# An antibody Fv against prophage DNA packaging protein NU1

The target is prophage DNA packaging protein NU1 from Lactobacillus: MNIVLSEEMQQELTDSLLHVVEDYLDSLQFESKEKQPFLGRKKAAEWFGVAPTTLDAWVKAGAPVAIVNGSRLYGKEPITQWLADHQITNDVSGK

The starting Fv, with each chain numbered sequentially (H: heavy, L: light, target residues unprefixed): VH: EVKLLESGGGLVKPGGSLKLSCTASGISLRKQWMSWVRQIPEKRLEWVASITNDDQTFYPDSVAGRFTISRDNVRNILYLQMSSLRSEDTALYYCAREFDFDYWGQGTLVTVSS VL: DIVMTQAAFSNPVTLGTSASISCRSTKSVEDDDDDNGLYWYLQKPGQSPQLLIYQLSNLASGVPNRFSSSGSGTDFTLRISRVEAEDVGVYYCAQEYKSRWTFGGGTKLEIK

Predicted structure:
Amino acid sequence: MNIVLSEEMQQELTDSLLHVVEDYLDSLQFESKEKQPFLGRKKAAEWFGVAPTTLDAWVKAGAPVAIVNGSRLYGKEPITQWLADHQITNDVSGK
Amino acid sequence: EVKLLESGGGLVKPGGSLKLSCTASGISLRKQWMSWVRQIPEKRLEWVASITNDDQTFYPDSVAGRFTISRDNVRNILYLQMSSLRSEDTALYYCAREFDFDYWGQGTLVTVSS
Amino acid sequence: DIVMTQAAFSNPVTLGTSASISCRSTKSVEDDDDDNGLYWYLQKPGQSPQLLIYQLSNLASGVPNRFSSSGSGTDFTLRISRVEAEDVGVYYCAQEYKSRWTFGGGTKLEIK
Repeated sequence: MNIVLSEEMQQELTDSLLHVVEDYLDSLQFESKEKQPFLGRKKAAEWFGVAPTTLDAWVKAGAPVAIVNGSRLYGKEPITQWLADHQITNDVSGK
Repeated sequence: EVKLLESGGGLVKPGGSLKLSCTASGISLRKQWMSWVRQIPEKRLEWVASITNDDQTFYPDSVAGRFTISRDNVRNILYLQMSSLRSEDTALYYCAREFDFDYWGQGTLVTVSS
Repeated sequence: DIVMTQAAFSNPVTLGTSASISCRSTKSVEDDDDDNGLYWYLQKPGQSPQLLIYQLSNLASGVPNRFSSSGSGTDFTLRISRVEAEDVGVYYCAQEYKSRWTFGGGTKLEIK
């Protein structure tokens, strides 16, 4: 038995499937961003809790940036380590 | 204070080769992104080479295959090796620091002429 | 592939008034993170270029706040309020996209 869908039903099915795929891809993108070890500039600044211009200043001061196919990617762990290496502490022992 | 000083420019015939140097002081080139940018007198600036902190290199099509950017981190010198030179390569060549070209040298003049 | 277009001359301006310099690109300079890789440089007579504005609207260190930049997509404007004699020179826009750079042809600012 062959089932024939009208053009309107085919379009509705296609639109519904595309919508489901788009929703699924959006959810994966959201989870991936939370777990990504590398982010774009704005997302990295947000992750570190600073303005993007502050992140720019860190890079000018030597903070690491990865380049992949020309795109600039900011590593959570490498930049965190760079920040840790630049700590300035005033040790007031016994206080 | 960061200072960049280009050298090695001069007169060369078409088809010839020339190696430019940029000596840096006040900054270590080891983990810097650096570029070469040229300027034809009375004309526009043109980017010609970049090197990233992990030694990836980028070139525009106008010089790809003819120019090579490199650096010597021990001597703190950036290089531009130019080959198969053409008259349109005549320009003042600057080295500059990426990420936004916030430091520029004074330039070294390359003249390609018969 | 991106071409940056500027007029070669601005309209001459009177000291103390405002000037605007336009820059247009053939394609959007926004990256995947919606950052604009747009830059402005000033080259004063006899000097190397100096950075004025980076990533669309951020003032470089030491640049007075009478300079500002705005725009989106393909159309960008540098504004100079209260033009001073030291502002004379050629203004270049530039774009960066995926580590490749293109400069505009430059706009000469003239004082009446």

None of these antibodies has been made or assayed; all structures and effects on binding are predictions.

## The surface around I67 and R72

The first mutant combines H:T52V in CDR-H2 with L:S99T in CDR-L3, and it comes out ahead in the prediction. The starting Fv cannot be placed reliably, so there are no old contacts to compare. Now H:V52 grazes I67, while L:T99 rests against G70 and hydrogen-bonds to its backbone. Either mutation could be responsible, and both enter the baseline.

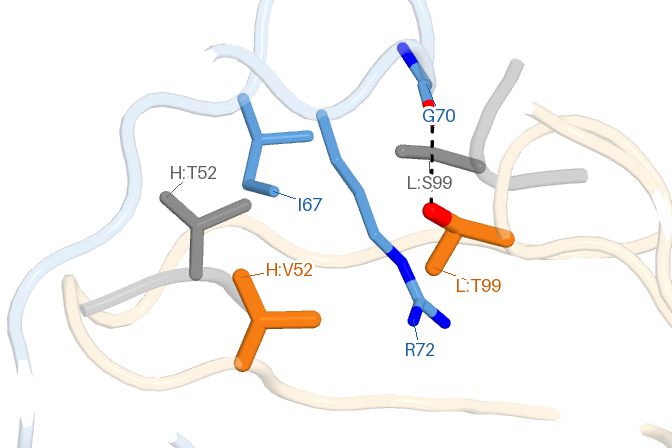
H:T52V and L:S99T near I67, G70 and R72, with old side chains gray, new ones orange and target residues blue. Only one of the repeated predictions is pictured each time, with dashes for its possible hydrogen bonds; a bond that most other predictions lack is treated as absent in the text.

Pairing H:F99Y in CDR-H3 with L:D34L in CDR-L1 lowers predicted affinity. The tyrosine keeps the phenylalanine's contacts with D56, V59, K60 and R72 and adds hydrogen bonds to D56 and Y74. The leucine only brushes S71, whereas the aspartate lay against G40 and R41 and bonded to the K42 backbone. That loss may outweigh the new bonds.

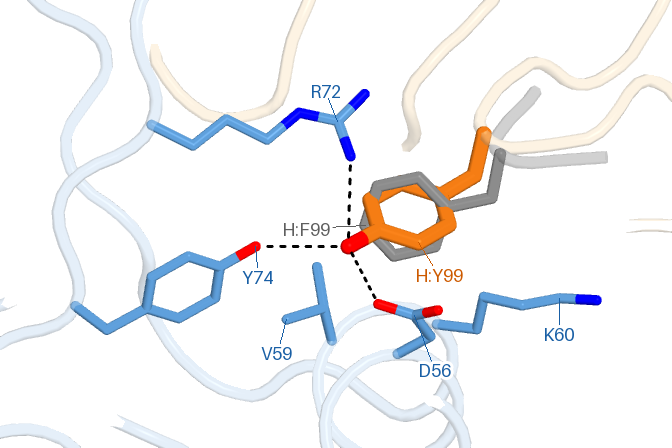
H:F99Y among D56, V59, K60, R72 and Y74.

H:F99Y returns with L:E30Y in CDR-L1, and the pair underperforms in silico. The tyrosine at H:99 now also hydrogen-bonds to R72. Neither residue at L:30 holds a lasting target contact, but nearby L:D35 lets go of S71, so an indirect effect on that loop is possible.

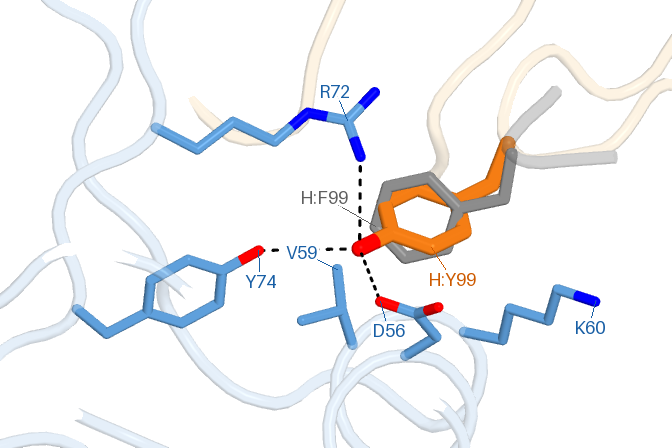
H:F99Y, from the mutant with L:E30Y, beside D56, V59, K60, R72 and Y74.

With H:W33F in CDR-H1 and L:D33F in CDR-L1, predicted affinity is higher. The smaller heavy-chain ring gives up R72 but stays on V59, V65 and I67. L:F33 reaches G40 and L73, where the aspartate made no consistent contact. L:D34 loses its contacts, while H:V52 settles against I67 and L:D35 against R41. Covering more nonpolar surface plausibly helps, though the two effects cannot be separated. Both mutations join the baseline.

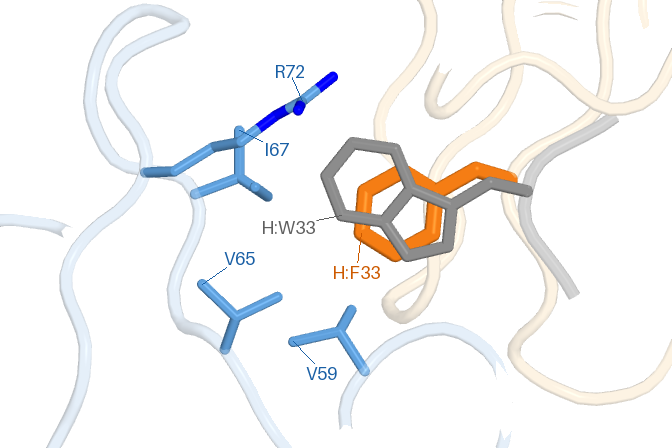
H:W33F beside V59, V65, I67 and R72.

H:E98L in CDR-H3 falls far behind in the prediction. The glutamate forms a salt bridge with R72, and with leucine the complex has no dependable placement at all. This charge pair probably helps to orient the Fv.

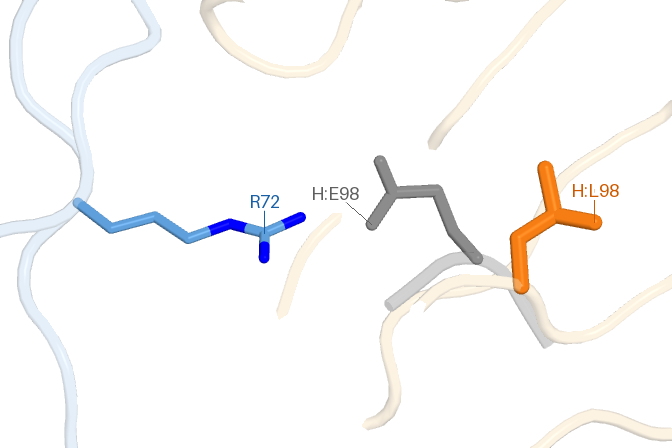
H:E98L near R72, with the mutant overlaid on the earlier pose.

L:T99H leaves predicted affinity about unchanged. Histidine keeps a hydrogen bond to the G70 backbone and gains contacts with I67 and R72, including a bond to the latter. It loses the threonine's close fit and backbone-to-backbone bond with G70. The trade appears even, and threonine stays.

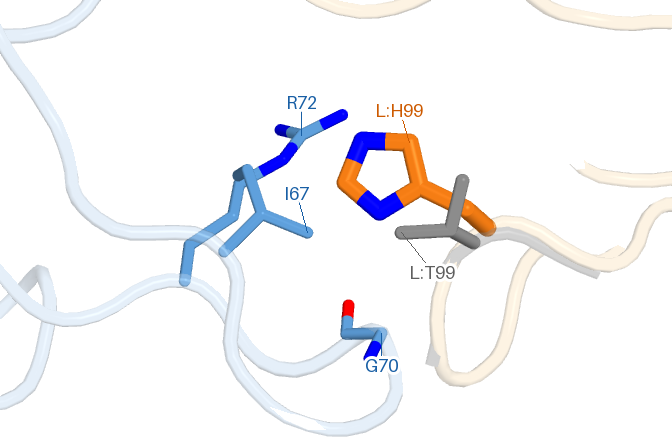
L:T99H among I67, G70 and R72.

Together, H:F33Y and the CDR-H3 mutation H:D102G are expected to hurt. Tyrosine exchanges V65 for R72, and glycine removes a salt bridge with K60. Either a hydroxyl beside a nonpolar patch or the missing charge could account for the result.

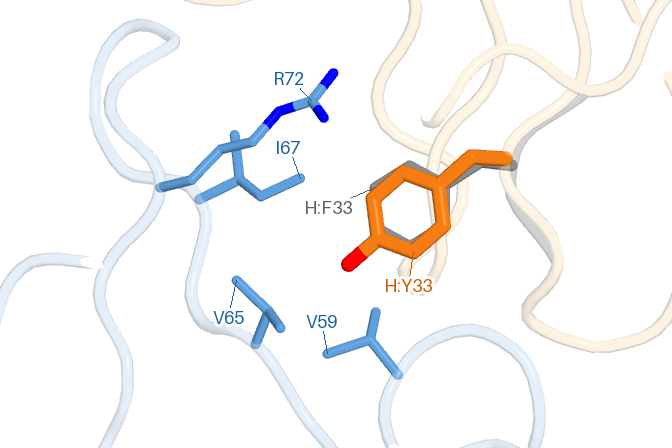
H:F33Y beside V59, V65, I67 and R72.

## The stretch from V65 to S71 and its neighbors

L:K98Y in CDR-L3 is inferior by the score. Lysine lies against G70, and tyrosine touches both G70 and S71. The contacts do not explain the decline.

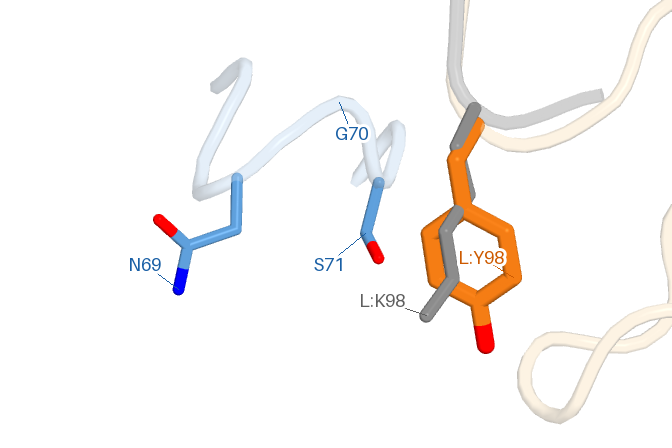
L:K98Y near N69, G70 and S71.

Predicted affinity is much lower with H:Q56L in CDR-H2. Glutamine hydrogen-bonds to the I67 backbone, whereas leucine can only lean against that residue. Although I67 is hydrophobic, its backbone is polar and seems to need a partner.

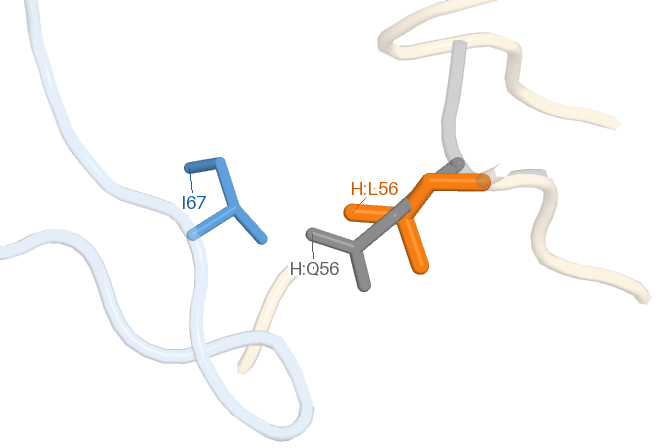
H:Q56L beside I67.

A mutant carrying H:F99W and, in CDR-L1, L:D35F comes out behind in the prediction. Tryptophan keeps V59 and R72 and reaches V65, but leaves D56 and K60. L:F35 moves to R72, abandoning the aspartate's salt bridge with R41. The bridge from H:E98 to R72 also breaks, so the larger rings may be disturbing the charge pairing.

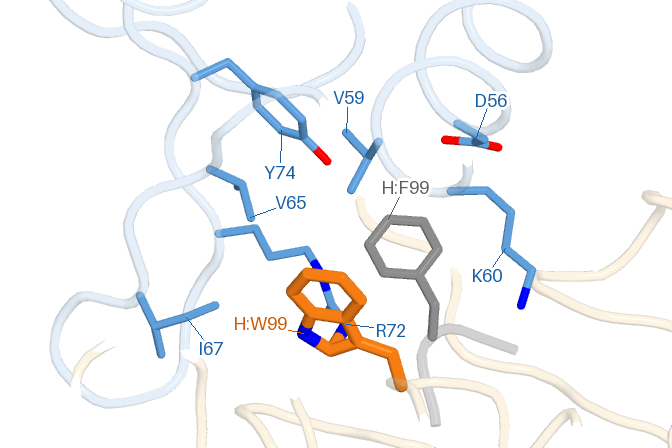
H:F99W among D56, V59, K60, V65, I67, R72 and Y74.

H:N53L in CDR-H2 underperforms in silico. Asparagine hydrogen-bonds to the V65 backbone, while leucine merely skims V65 and I67. H:D100 also switches its salt bridge from K60 to R41. As at H:56, a backbone bond seems worth more than a nonpolar touch.

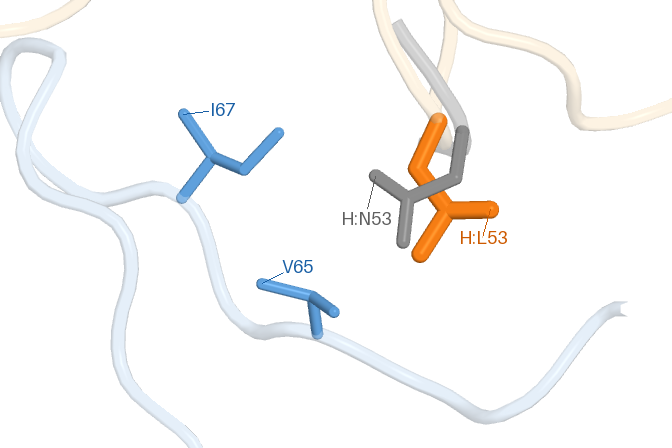
H:N53L near V65 and I67.

## The light chain facing R41 and T53

Combining H:V52I with the framework mutation L:Y54H is expected to hurt. Isoleucine still meets I67, histidine still meets T53, and L:E96 gains a salt bridge with R72. Nothing in these contacts accounts for the setback.

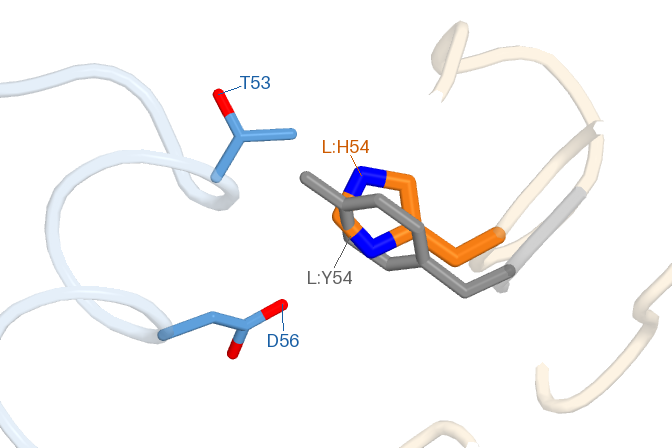
L:Y54H near T53 and D56.

L:Y54I alone gives much higher predicted affinity. Tyrosine sits against T53, whereas isoleucine has only glancing contact with R41, T53 and D56. The gains are elsewhere: L:N58 hydrogen-bonds to R41, L:F33 reaches L39, and the H:F99 backbone bonds to R72. Removing the ring may let the surrounding loops seat better, which histidine, itself a ring, might not allow. This mutant becomes the baseline.

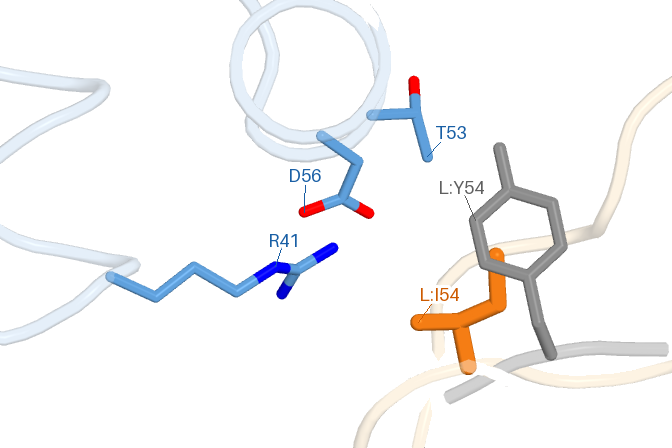
L:Y54I beside R41, T53 and D56.

Next door in CDR-L2, L:Q55L is inferior by the score. Leucine touches R41 and P52 but cannot replace the glutamine's hydrogen bond to R41. L:N58 loses its bond to R41 too, and L:F33 slips off L39. The arginine appears to favor polar partners here.

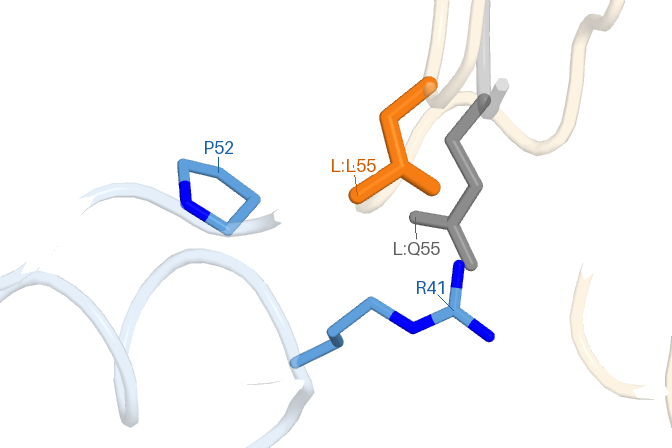
L:Q55L beside R41 and P52.

## CDR-L1 and the heavy-chain loops

H:D100L in CDR-H3, together with L:F33P, underperforms by a wide margin in silico. Leucine removes a like-charge approach to D56 but also a salt bridge with K60. Proline only grazes K42, vacating L39, G40 and L73, and L:D35 trades its bonds to the R41 and K42 backbone for a salt bridge with R41. Either mutation could be costly.

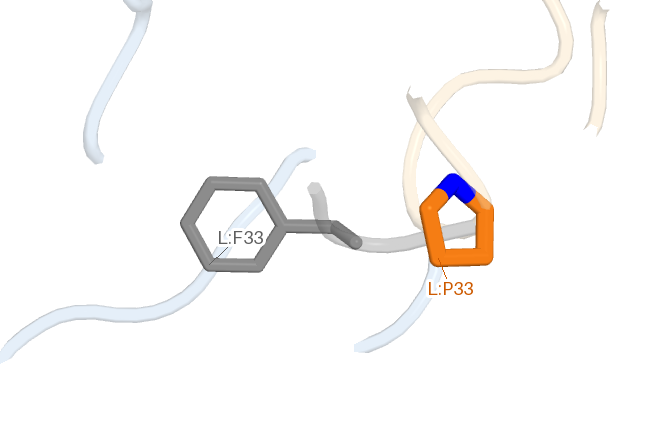
L:F33P, with the old binder overlaid on the new pose and no target residue near enough to draw.

The pair H:Q56R and L:F33D lands far behind in the prediction. Arginine preserves the bond to the I67 backbone. Aspartate gains a salt bridge with K43 but leaves L39 and L73, and L:D35 again loses its backbone bonds. Losing the phenylalanine is the likelier cause, although the arginine is not tested alone.

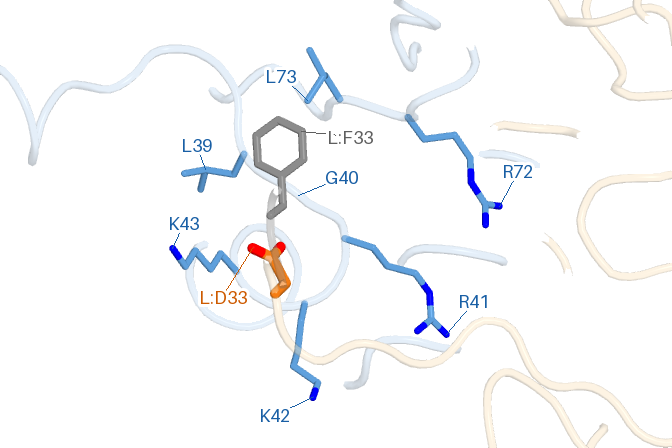
L:F33D among L39, G40, R41, K42, K43, R72 and L73.

H:F99Y by itself makes no real difference to predicted affinity. The ring keeps its neighbors and adds hydrogen bonds to D56 and Y74, while the backbone bond to R72 disappears. This suggests that L:D34L and L:E30Y caused the earlier declines, though the baseline has since changed. Phenylalanine stays.

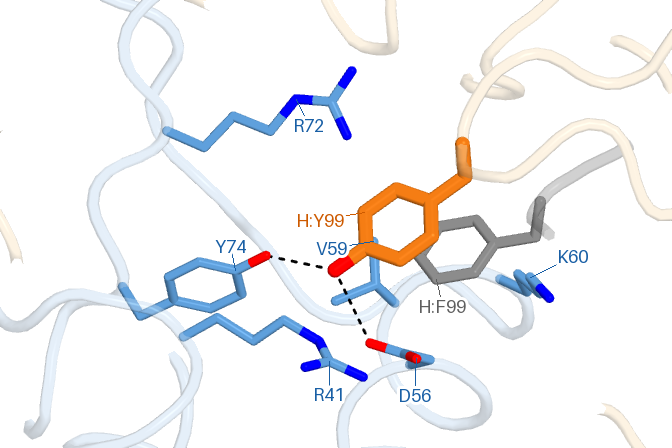
H:F99Y among R41, D56, V59, K60, R72 and Y74.

## What the target asks of a binder

The best design carries H:W33F, H:T52V, L:D33F, L:Y54I and L:S99T. It is far ahead of the start in the prediction, with a confidently modelled interface: VH: EVKLLESGGGLVKPGGSLKLSCTASGISLRKQFMSWVRQIPEKRLEWVASIVNDDQTFYPDSVAGRFTISRDNVRNILYLQMSSLRSEDTALYYCAREFDFDYWGQGTLVTVSS VL: DIVMTQAAFSNPVTLGTSASISCRSTKSVEDDFDDNGLYWYLQKPGQSPQLLIIQLSNLASGVPNRFSSSGSGTDFTLRISRVEAEDVGVYYCAQEYKTRWTFGGGTKLEIK

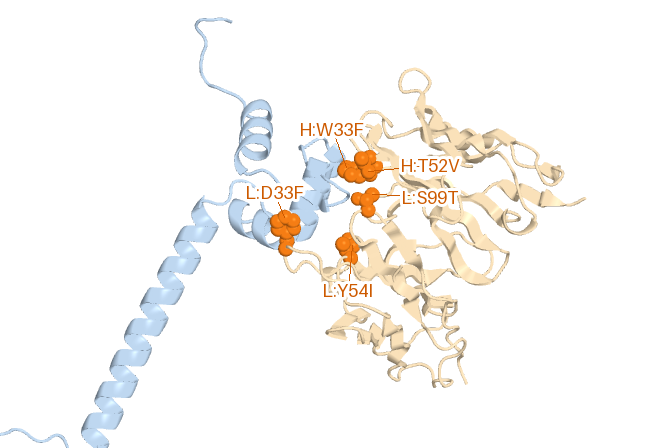
The final complex, with the target pale blue, the binder pale orange and side chains that differ from the start as orange spheres.

The predictions favor nonpolar side chains on the target's hydrophobic patches: H:F33 and H:V52 at the surface formed by V59, V65 and I67, and L:F33 against L39 and L73. Between D56, V59, K60 and R72, H:99 takes phenylalanine or tyrosine. At framework position L:54, isoleucine is strongly preferred to tyrosine.

The target's basic residues call for acidic or polar partners. H:E98 pairs with R72 and has the clearest support. H:D100 and H:D102 pair with K60, and L:D35, L:Q55 and L:N58 surround R41, although those aspartates are only changed in combination and L:N58 is never varied. Exposed backbone needs hydrogen bonds, from H:N53 to V65, from H:Q56 to I67, and from threonine or histidine at L:99 to G70.

The main thing to avoid is trading these polar links for hydrophobic contact: leucine alone at H:53, H:56, H:98 or L:55 lowers predicted affinity each time. Tyrosine at L:98 is also disfavored, as are the mutants that remove the ring at L:33.